Editing a nanobody against a Sordariomycetes PH domain-containing protein

The starting design was a 121-residue nanobody (VHH) that sat with all three CDR loops on a PH domain-containing protein from Sordariomycetes. CDR1 lay along the target's N-terminus, CDR2 followed its loop at residues 81 to 86, and CDR3 faced an acidic patch. Every structure and binding effect described here was computed, not measured in a laboratory.

Target sequence: MMKPLYNAFIRTHHITSRKKVQRLRHAAQVLQVDFVMLRFGGAPGLMYVESQSEEAVAEWVAAVHSLRYKDYRCLRKPSPVQAAEFGAQADANIAVERLGDGFHEIYSVAEFGKQIDLRGLRDWWQKAMGYKSE

Starting nanobody: QVQLVESGGRLVQTGGSLRLSCAASGDTSRIYEMGWFRQAPGKEREFVAAINGAGTSKYYADSVAGRFTISRDNAKNTVALQMNSLKPEDTAIYYCAARSSSSSSARLVYWGQGTQVTVSS

The two are predicted to dock like this:
């Protein structure tokens, strides 16, 4: 039977600890999470996780929480993905390639947001970031 | 490893209705999205509608919004496209598509063979 993907979205003040990122990469491997991307650098810190295993998403989010990032907020708790990728569109004037499964470091909010757009999650993301009202 | 079989395409008059069906078989456990595309002669394949694995998110191309409805039957691994108020511009081969995650970290799209819809004036 067709199963949903599950995702979560986390904001922190920043993500600058290579030791903490390494622990999160290891956790993603052990939990067999399908996709993680995080925005490394100064404010804001952003993390997105996705898997067909709800438990893997929830446990990975718990791992982030346990690392005590400054200003940690889980802006979108583990839940079924409420979007479709077929028909999703990025800005027609900018060539954008969807990142494959794995663990990814990204260095700009704009690039992070483009990856979200490619997953059909623009509205969800804009609301989570406070760019758009709920 | 996944096979998609469309059915229901036929000749209908302008203003008519038609329901397409797509059955998924094989290793369907990692399918998380299904949708419909169409291709008219001499044109590129275009997006029509999509439904996510939860069955709660549905998306439509602007050209069909309000006229077409995508739905799924979880018990039978099928997805349907209800097409109302059909126009000659809807004439095309309609393809079912499924998006799947893979244990090899690649994501795959599977295509059906297509079903012909012809809308006459």
């Amino acid at each position: 039977m067709m199963k949903p993907l599950y995702n979560a979205f986390i904001r922190t003040h920043h993500i600058t600890s290579r030791k903490k990122v390494q622990r999160l990469r290891h956790a993603a491997q052990v939990l067999q999470v399908d996709f993680v991307m995080l925005r490394f650098g100064g404010a804001p810190g952003l993390m997105y996780v996705e898997s067909q295993s709800e438990e893997a998403v929830a446990e990975w989010v718990a791992a982030v929480h346990s690392l005590r990032y400054k200003d940690y907020r889980c802006l979108r708790k583990p839940s079924p993905v409420q979007a479709a990728e077929f028909g999703a569109q990025a800005d027609a004037n900018i060539a954008v390639e969807r990142l494959g499964d794995g663990f990814h470091e990204i260095y700009s909010v704009a690039e992070f947001g483009k990856q979200i757009d490619l997953r059909g999650l623009r509205d969800w993301w804009q609301k989570a970031m406070g760019y758009k009202s709920e | 490893q996944v096979q998609l079989v469309e059915s229901g395409g036929r000749l209908v008059q302008t203003g008519g209705s038609l329901r397409l069906s797509c059955a998924a078989s094989g290793d369907t456990s990692r399918i998380y999205e299904m949708g419909w595309f169409r291709q008219a002669p001499g044109k590129e394949r275009e997006f029509v509608a999509a439904i996510n694995g939860a069955g709660t998110s549905k998306y439509y191309a602007d050209s069909v919004a309000g006229r077409f409805t995508i739905s799924r039957d979880n018990a039978k691994n099928t997805v349907a496209l209800q097409m109302n108020s059909l126009k000659p511009e809807d004439t095309a081969i309609y393809y079912c598509a499924a998006r799947s995650s893979s244990s090899s970290s690649a994501r795959l799209v599977y295509w059906g063979q297509g079903t012909q819809v012809t809308v006459s004036s």

Numbering is sequential along each chain. All edits were made to the nanobody, and each trial was built on and compared with the incumbent, the best design so far.

1. S57Y and R99E. S57 in CDR2 hydrogen-bonded to target Q82, while R99 in CDR3 formed a salt bridge with target E85 and rested against F86. The pair was predicted to be severely damaging. No reliable binding mode emerged. A glutamate facing target E85 could have turned attraction into repulsion, though the bulky tyrosine may also have contributed.

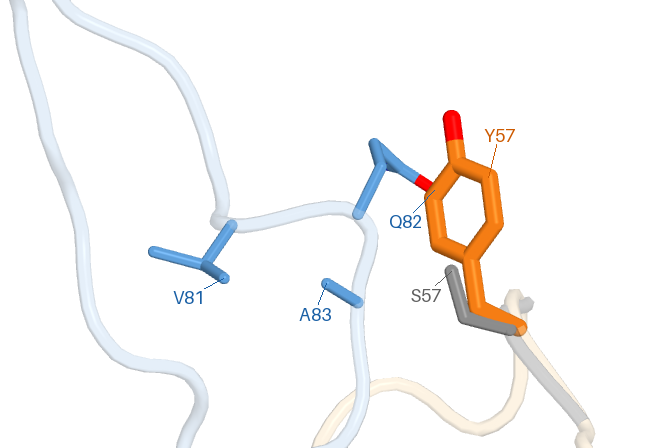
S57Y near target V81, Q82 and A83, with the old side chain gray, the new one orange and target residues blue. These views use one predicted model apiece and draw its polar contacts as dashes; only those that persist from model to model count as bonds in the text.

2. I31S and R107Y. I31 in CDR1 lay against target M2 and shared a backbone hydrogen bond with K3; R107 in CDR3 made salt bridges to target E50, E85 and D101. Predicted affinity decreased sharply. The complex could not be modelled with confidence. Serine may have offered the methionine too little nonpolar surface, or an aromatic ring may have fitted poorly among the acids.

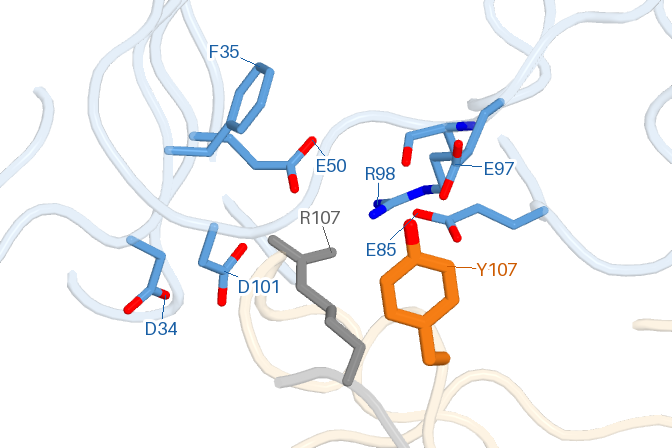
R107Y near target E50, E85, R98 and D101.

3. I31V and G53A. I31 covered target M2, and G53 in CDR2 only grazed target M2, K3 and P4. The calculation strongly disfavored the combination. It yielded no trustworthy pose. Both changes were small, but glycine permits close approaches and backbone angles that even alanine may not.

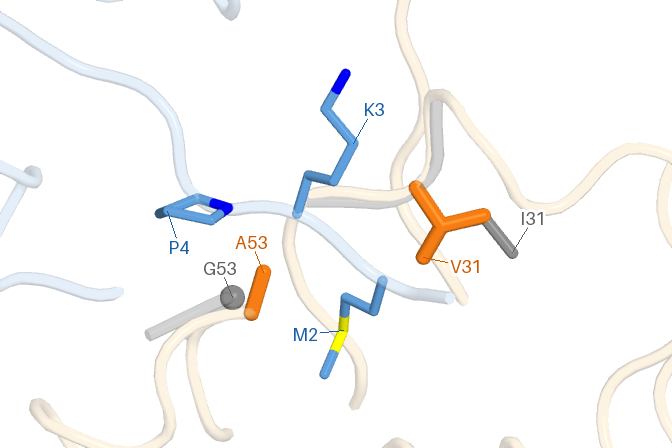
I31V and G53A beside target M2, K3 and P4.

4. Y32A and G53K. Y32 in CDR1 leaned on target L5 and E85, with G53 skimming the N-terminal segment. These edits were predicted to be very damaging. The nanobody's placement became uncertain, perhaps because the aromatic contact was gone or because a long lysine had no room near target K3.

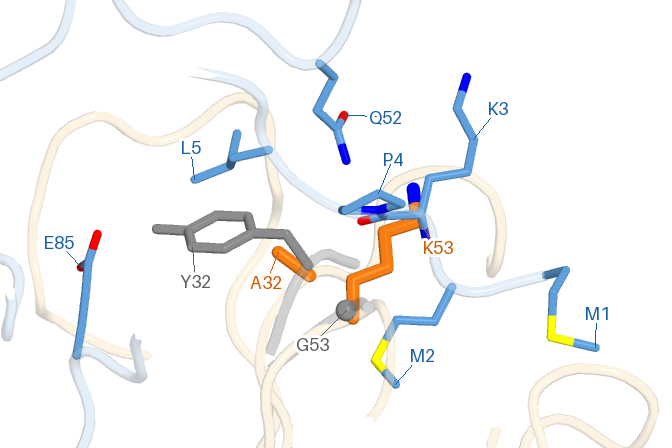
Y32A and G53K near target M2, K3, P4, L5 and E85.

5. M34V and R107G. M34 in CDR1 touched target M2; R107 held its three salt bridges but also sat near the like-charged target R98. Predicted affinity increased, and this became the incumbent. The pose shifted: V34 met target M1 and M2, G107 made no lasting contact, and Y32 moved from target E85 to V81. The salt bridges were evidently dispensable in this arrangement, although neither edit could be credited alone.

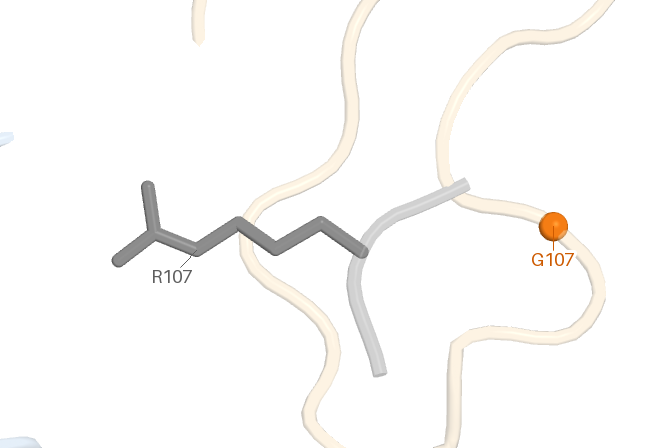
R107G, with the earlier nanobody laid onto the new pose and no target residue near enough to draw.

6. Y59V and G107R. Y59 in CDR2 lay across target A83, A84 and E85, while G107 had no stable partner. The calculation favored the pair, and both edits were carried forward. V59 kept the two alanine contacts, and nanobody S102 gained a backbone hydrogen bond to target R98. The restored arginine merely brushed target A95, without its old salt bridges. A compact valine may have suited the alanine surface better.

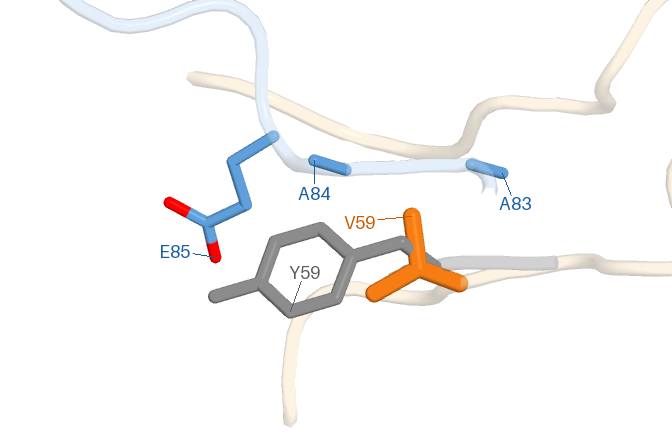
Y59V beside target A83, A84 and E85.

7. S57I and R99P. S57 touched target Q82 and hydrogen-bonded to the A83 backbone; R99 bonded to the target E85 backbone and lay against F86. A large decrease in affinity was predicted. No dependable pose was found. Neither new side chain could donate a hydrogen bond, and proline may also have distorted CDR3.

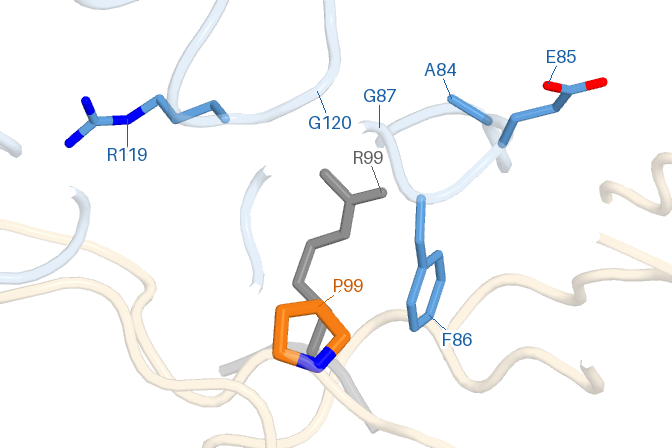
R99P near target E85, F86, R119 and G120.

8. V59Y and L108S. V59 rested on target A83 and A84, and L108 in CDR3 nestled against target I94, A95 and R98. The variant was heavily disfavored by the calculation. Y59 added hydrogen bonds to the target backbone at Q82 and A83, but S108 held no persistent contact. Losing the leucine's hydrophobic packing was a plausible cause, though the returning tyrosine could share the blame.

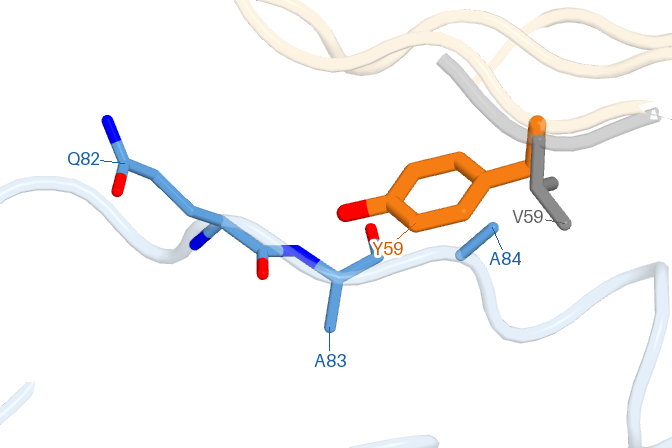
V59Y beside target Q82, A83 and A84.

9. A50G and K58R. In CDR2, A50 lightly touched target A83, A84 and F86, and K58 just reached A83. Predicted affinity decreased. Both replacements only grazed target A83, and nanobody C22 and V34 lost contact with target M1. These marginal contacts did not clearly explain the result.

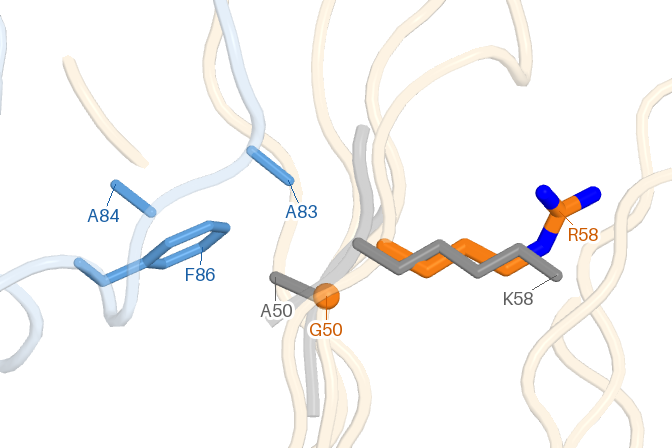
A50G and K58R near target A83, A84 and F86.

10. R30K and A106M. R30 in CDR1 formed a salt bridge with target D101, while A106 in CDR3 skimmed target A92 and A95. The edits were predicted to be damaging. K30 lost the salt bridge, M106 added no real packing, and several contacts with target M1 disappeared. The shorter lysine may have been unable to match arginine's reach.

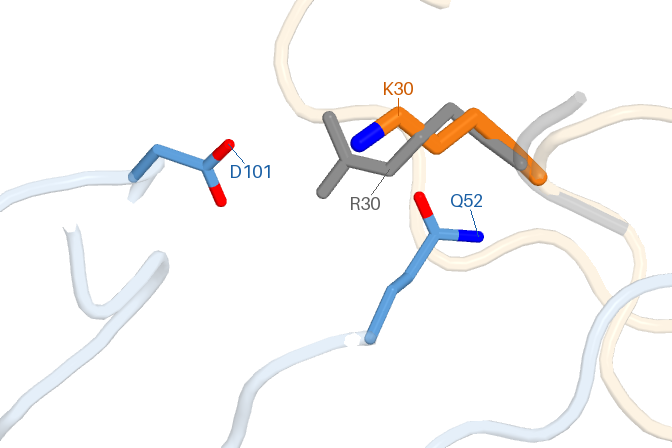
R30K near target Q52 and D101.

11. I31Q and K58R. I31 still contacted target M2 and the K3 backbone, and K58 sat at the edge of target A83. Predicted affinity decreased steeply. No convincing complex formed in the model. Because K58R had left a defined pose in trial 9, the polar glutamine beside target M2 was the likelier culprit.

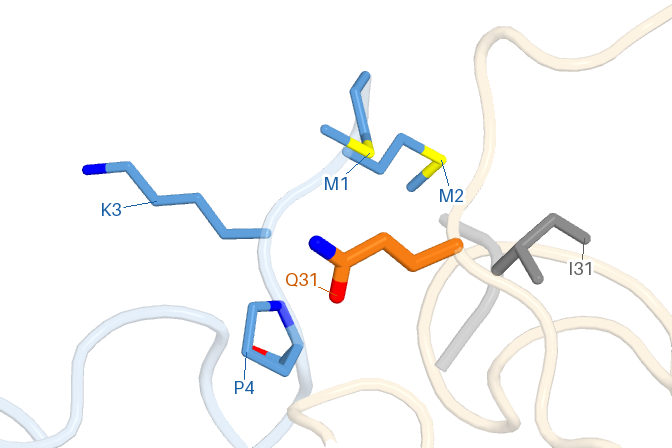
I31Q beside target M1, M2, K3 and P4.

12. A98V and S101A. Both lay in CDR3, with A98 faintly touching target F86 and S101 brushing target L5, E50, R98 and D101. The calculation judged them highly damaging. A101 settled against target L5, but V98 had no consistent contact, nanobody S100 lost its backbone bond to target R98, and Y32 left target V81. The edits may have reshaped the loop.

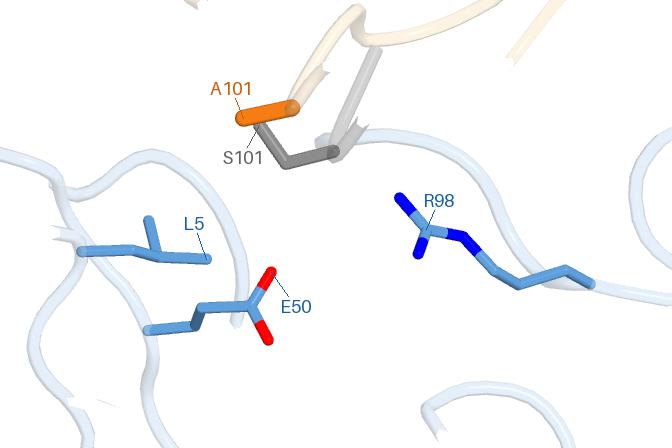
S101A near target L5, E50 and R98.

13. E33I and S103H. E33 in CDR1 touched target A83 and F86 and hydrogen-bonded to the A84 backbone; S103 in CDR3 rested on target G100. The pair was predicted to be tolerated, with little change, so the incumbent stayed. I33 kept only the F86 contact, while H103 and R99 gained bonds to the target backbone at R98 and L118, respectively. Gains and losses may have cancelled.

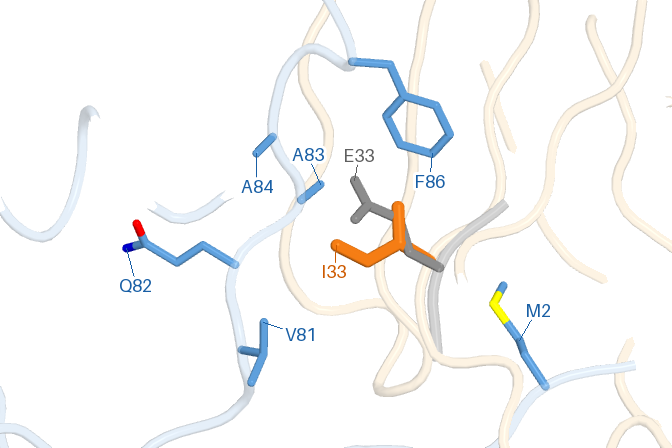
E33I near target A83, A84 and F86.

14. I31V and E33S. I31 contacted target M2 and K3, and E33 lay along target A83, A84 and F86. This combination was predicted to be advantageous and became the incumbent. V31 stayed on M2, although the K3 bond went, and S33 both touched and hydrogen-bonded to A84. Nanobody R99 gained contacts with target L118 and R119. Serine may have let the target loop sit closer without burying a charge. Valine was thus acceptable here, pointing toward G53A, or the earlier pose, as the trouble in trial 3.

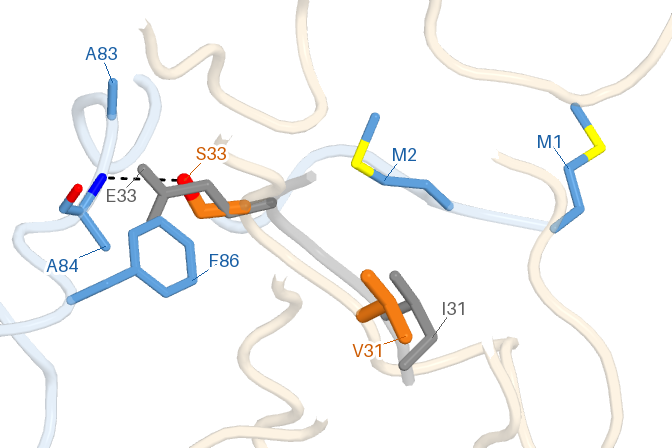
I31V and E33S near target M2, A83, A84 and F86.

15. A106S and R107E. A106 shared a backbone hydrogen bond with target A95, and R107 lay against target N93. A major decrease in predicted affinity followed. Neither replacement kept a stable contact, and nanobody R99 lost its bond to target E85. Since glycine had been acceptable at 107, the new negative charge or the serine seemed likelier causes than the missing arginine.

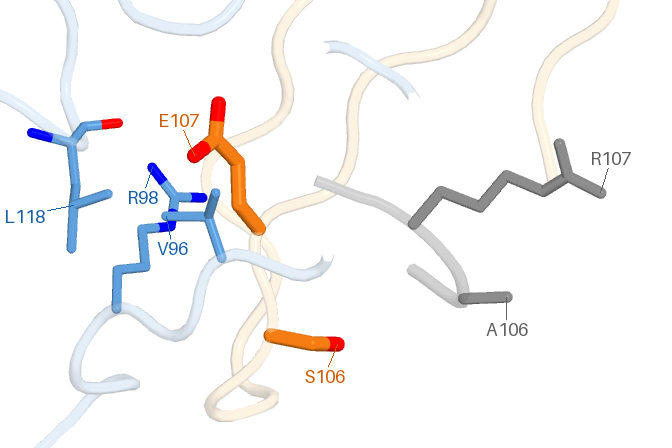
A106S and R107E near target V96, R98 and L118.

16. Y32E and V34Y. Y32 lay against target L5 and V81 and hydrogen-bonded to the R119 backbone; V34 was only marginally near target M2 and F86. The calculation strongly disfavored these edits. The pose could no longer be assigned reliably. Glutamate probably suited that hydrophobic spot poorly, and tyrosine may have overfilled position 34, which usually points into the nanobody core.

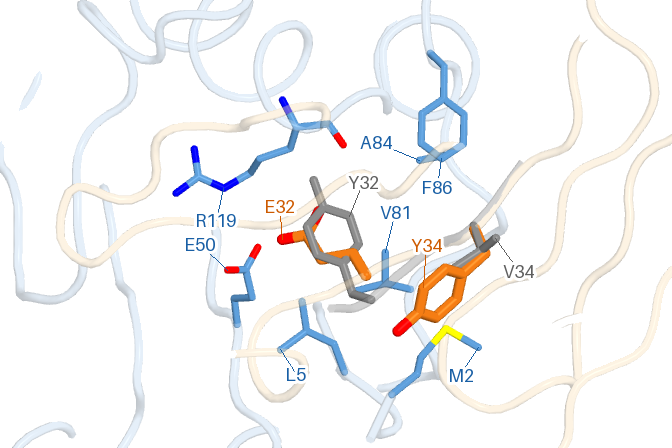
Y32E and V34Y near target M2, L5, V81, F86 and R119.

17. S57T and S102I. S57 touched target Q82 and A83 and bonded to the A83 backbone; S102 in CDR3 made a backbone hydrogen bond to target R98. Predicted affinity decreased. Both bonds survived, but T57 stopped packing against A83, nanobody T28 and R72 lost bonds to the target's N-terminus, and L108 left target L118. The branched side chains may have nudged the loops out of position.

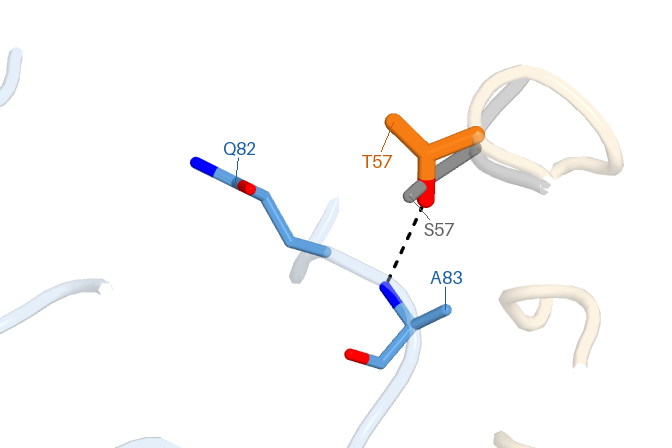
S57T beside target Q82 and A83.

The best design came from trial 14 and differed from the start by I31V, E33S, M34V and Y59V. Its interface was modelled confidently, and its predicted binding was far better than the starting design's.

Final nanobody: QVQLVESGGRLVQTGGSLRLSCAASGDTSRVYSVGWFRQAPGKEREFVAAINGAGTSKVYADSVAGRFTISRDNAKNTVALQMNSLKPEDTAIYYCAARSSSSSSARLVYWGQGTQVTVSS

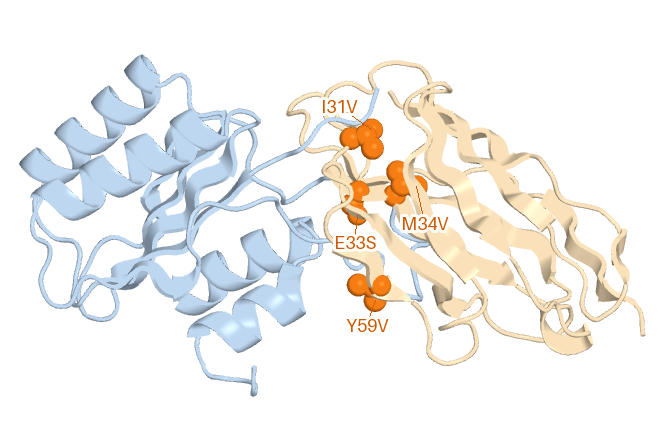
The final complex, with the target pale blue, the nanobody pale orange and the changed side chains as orange spheres.

For this target, the predictions favored nonpolar packing combined with hydrogen bonds to exposed backbone. In CDR1, that meant a hydrophobic residue at 31 against target M2, tyrosine at 32 over target L5 and V81, and arginine at 30 for target D101. Serines at nanobody 33 and 57 suited the backbone of target A83 and A84, with compact valines at 34 and 59. Target F86 was surrounded by nanobody F37, A97, R99 and V109. In CDR3, arginine at 99 bridged the target backbone at E85 and L118, leucine at 108 covered target A95, R98 and L118, and small residues at 100, 102, 103 and 106 bonded along target A95 to D101.

The calculations argued against polar residues at nanobody 31 and 108, glutamate at 32, 99 or 107, and added bulk at 34, 53 or 57. Because edits always came in pairs, each of these preferences remained an inference.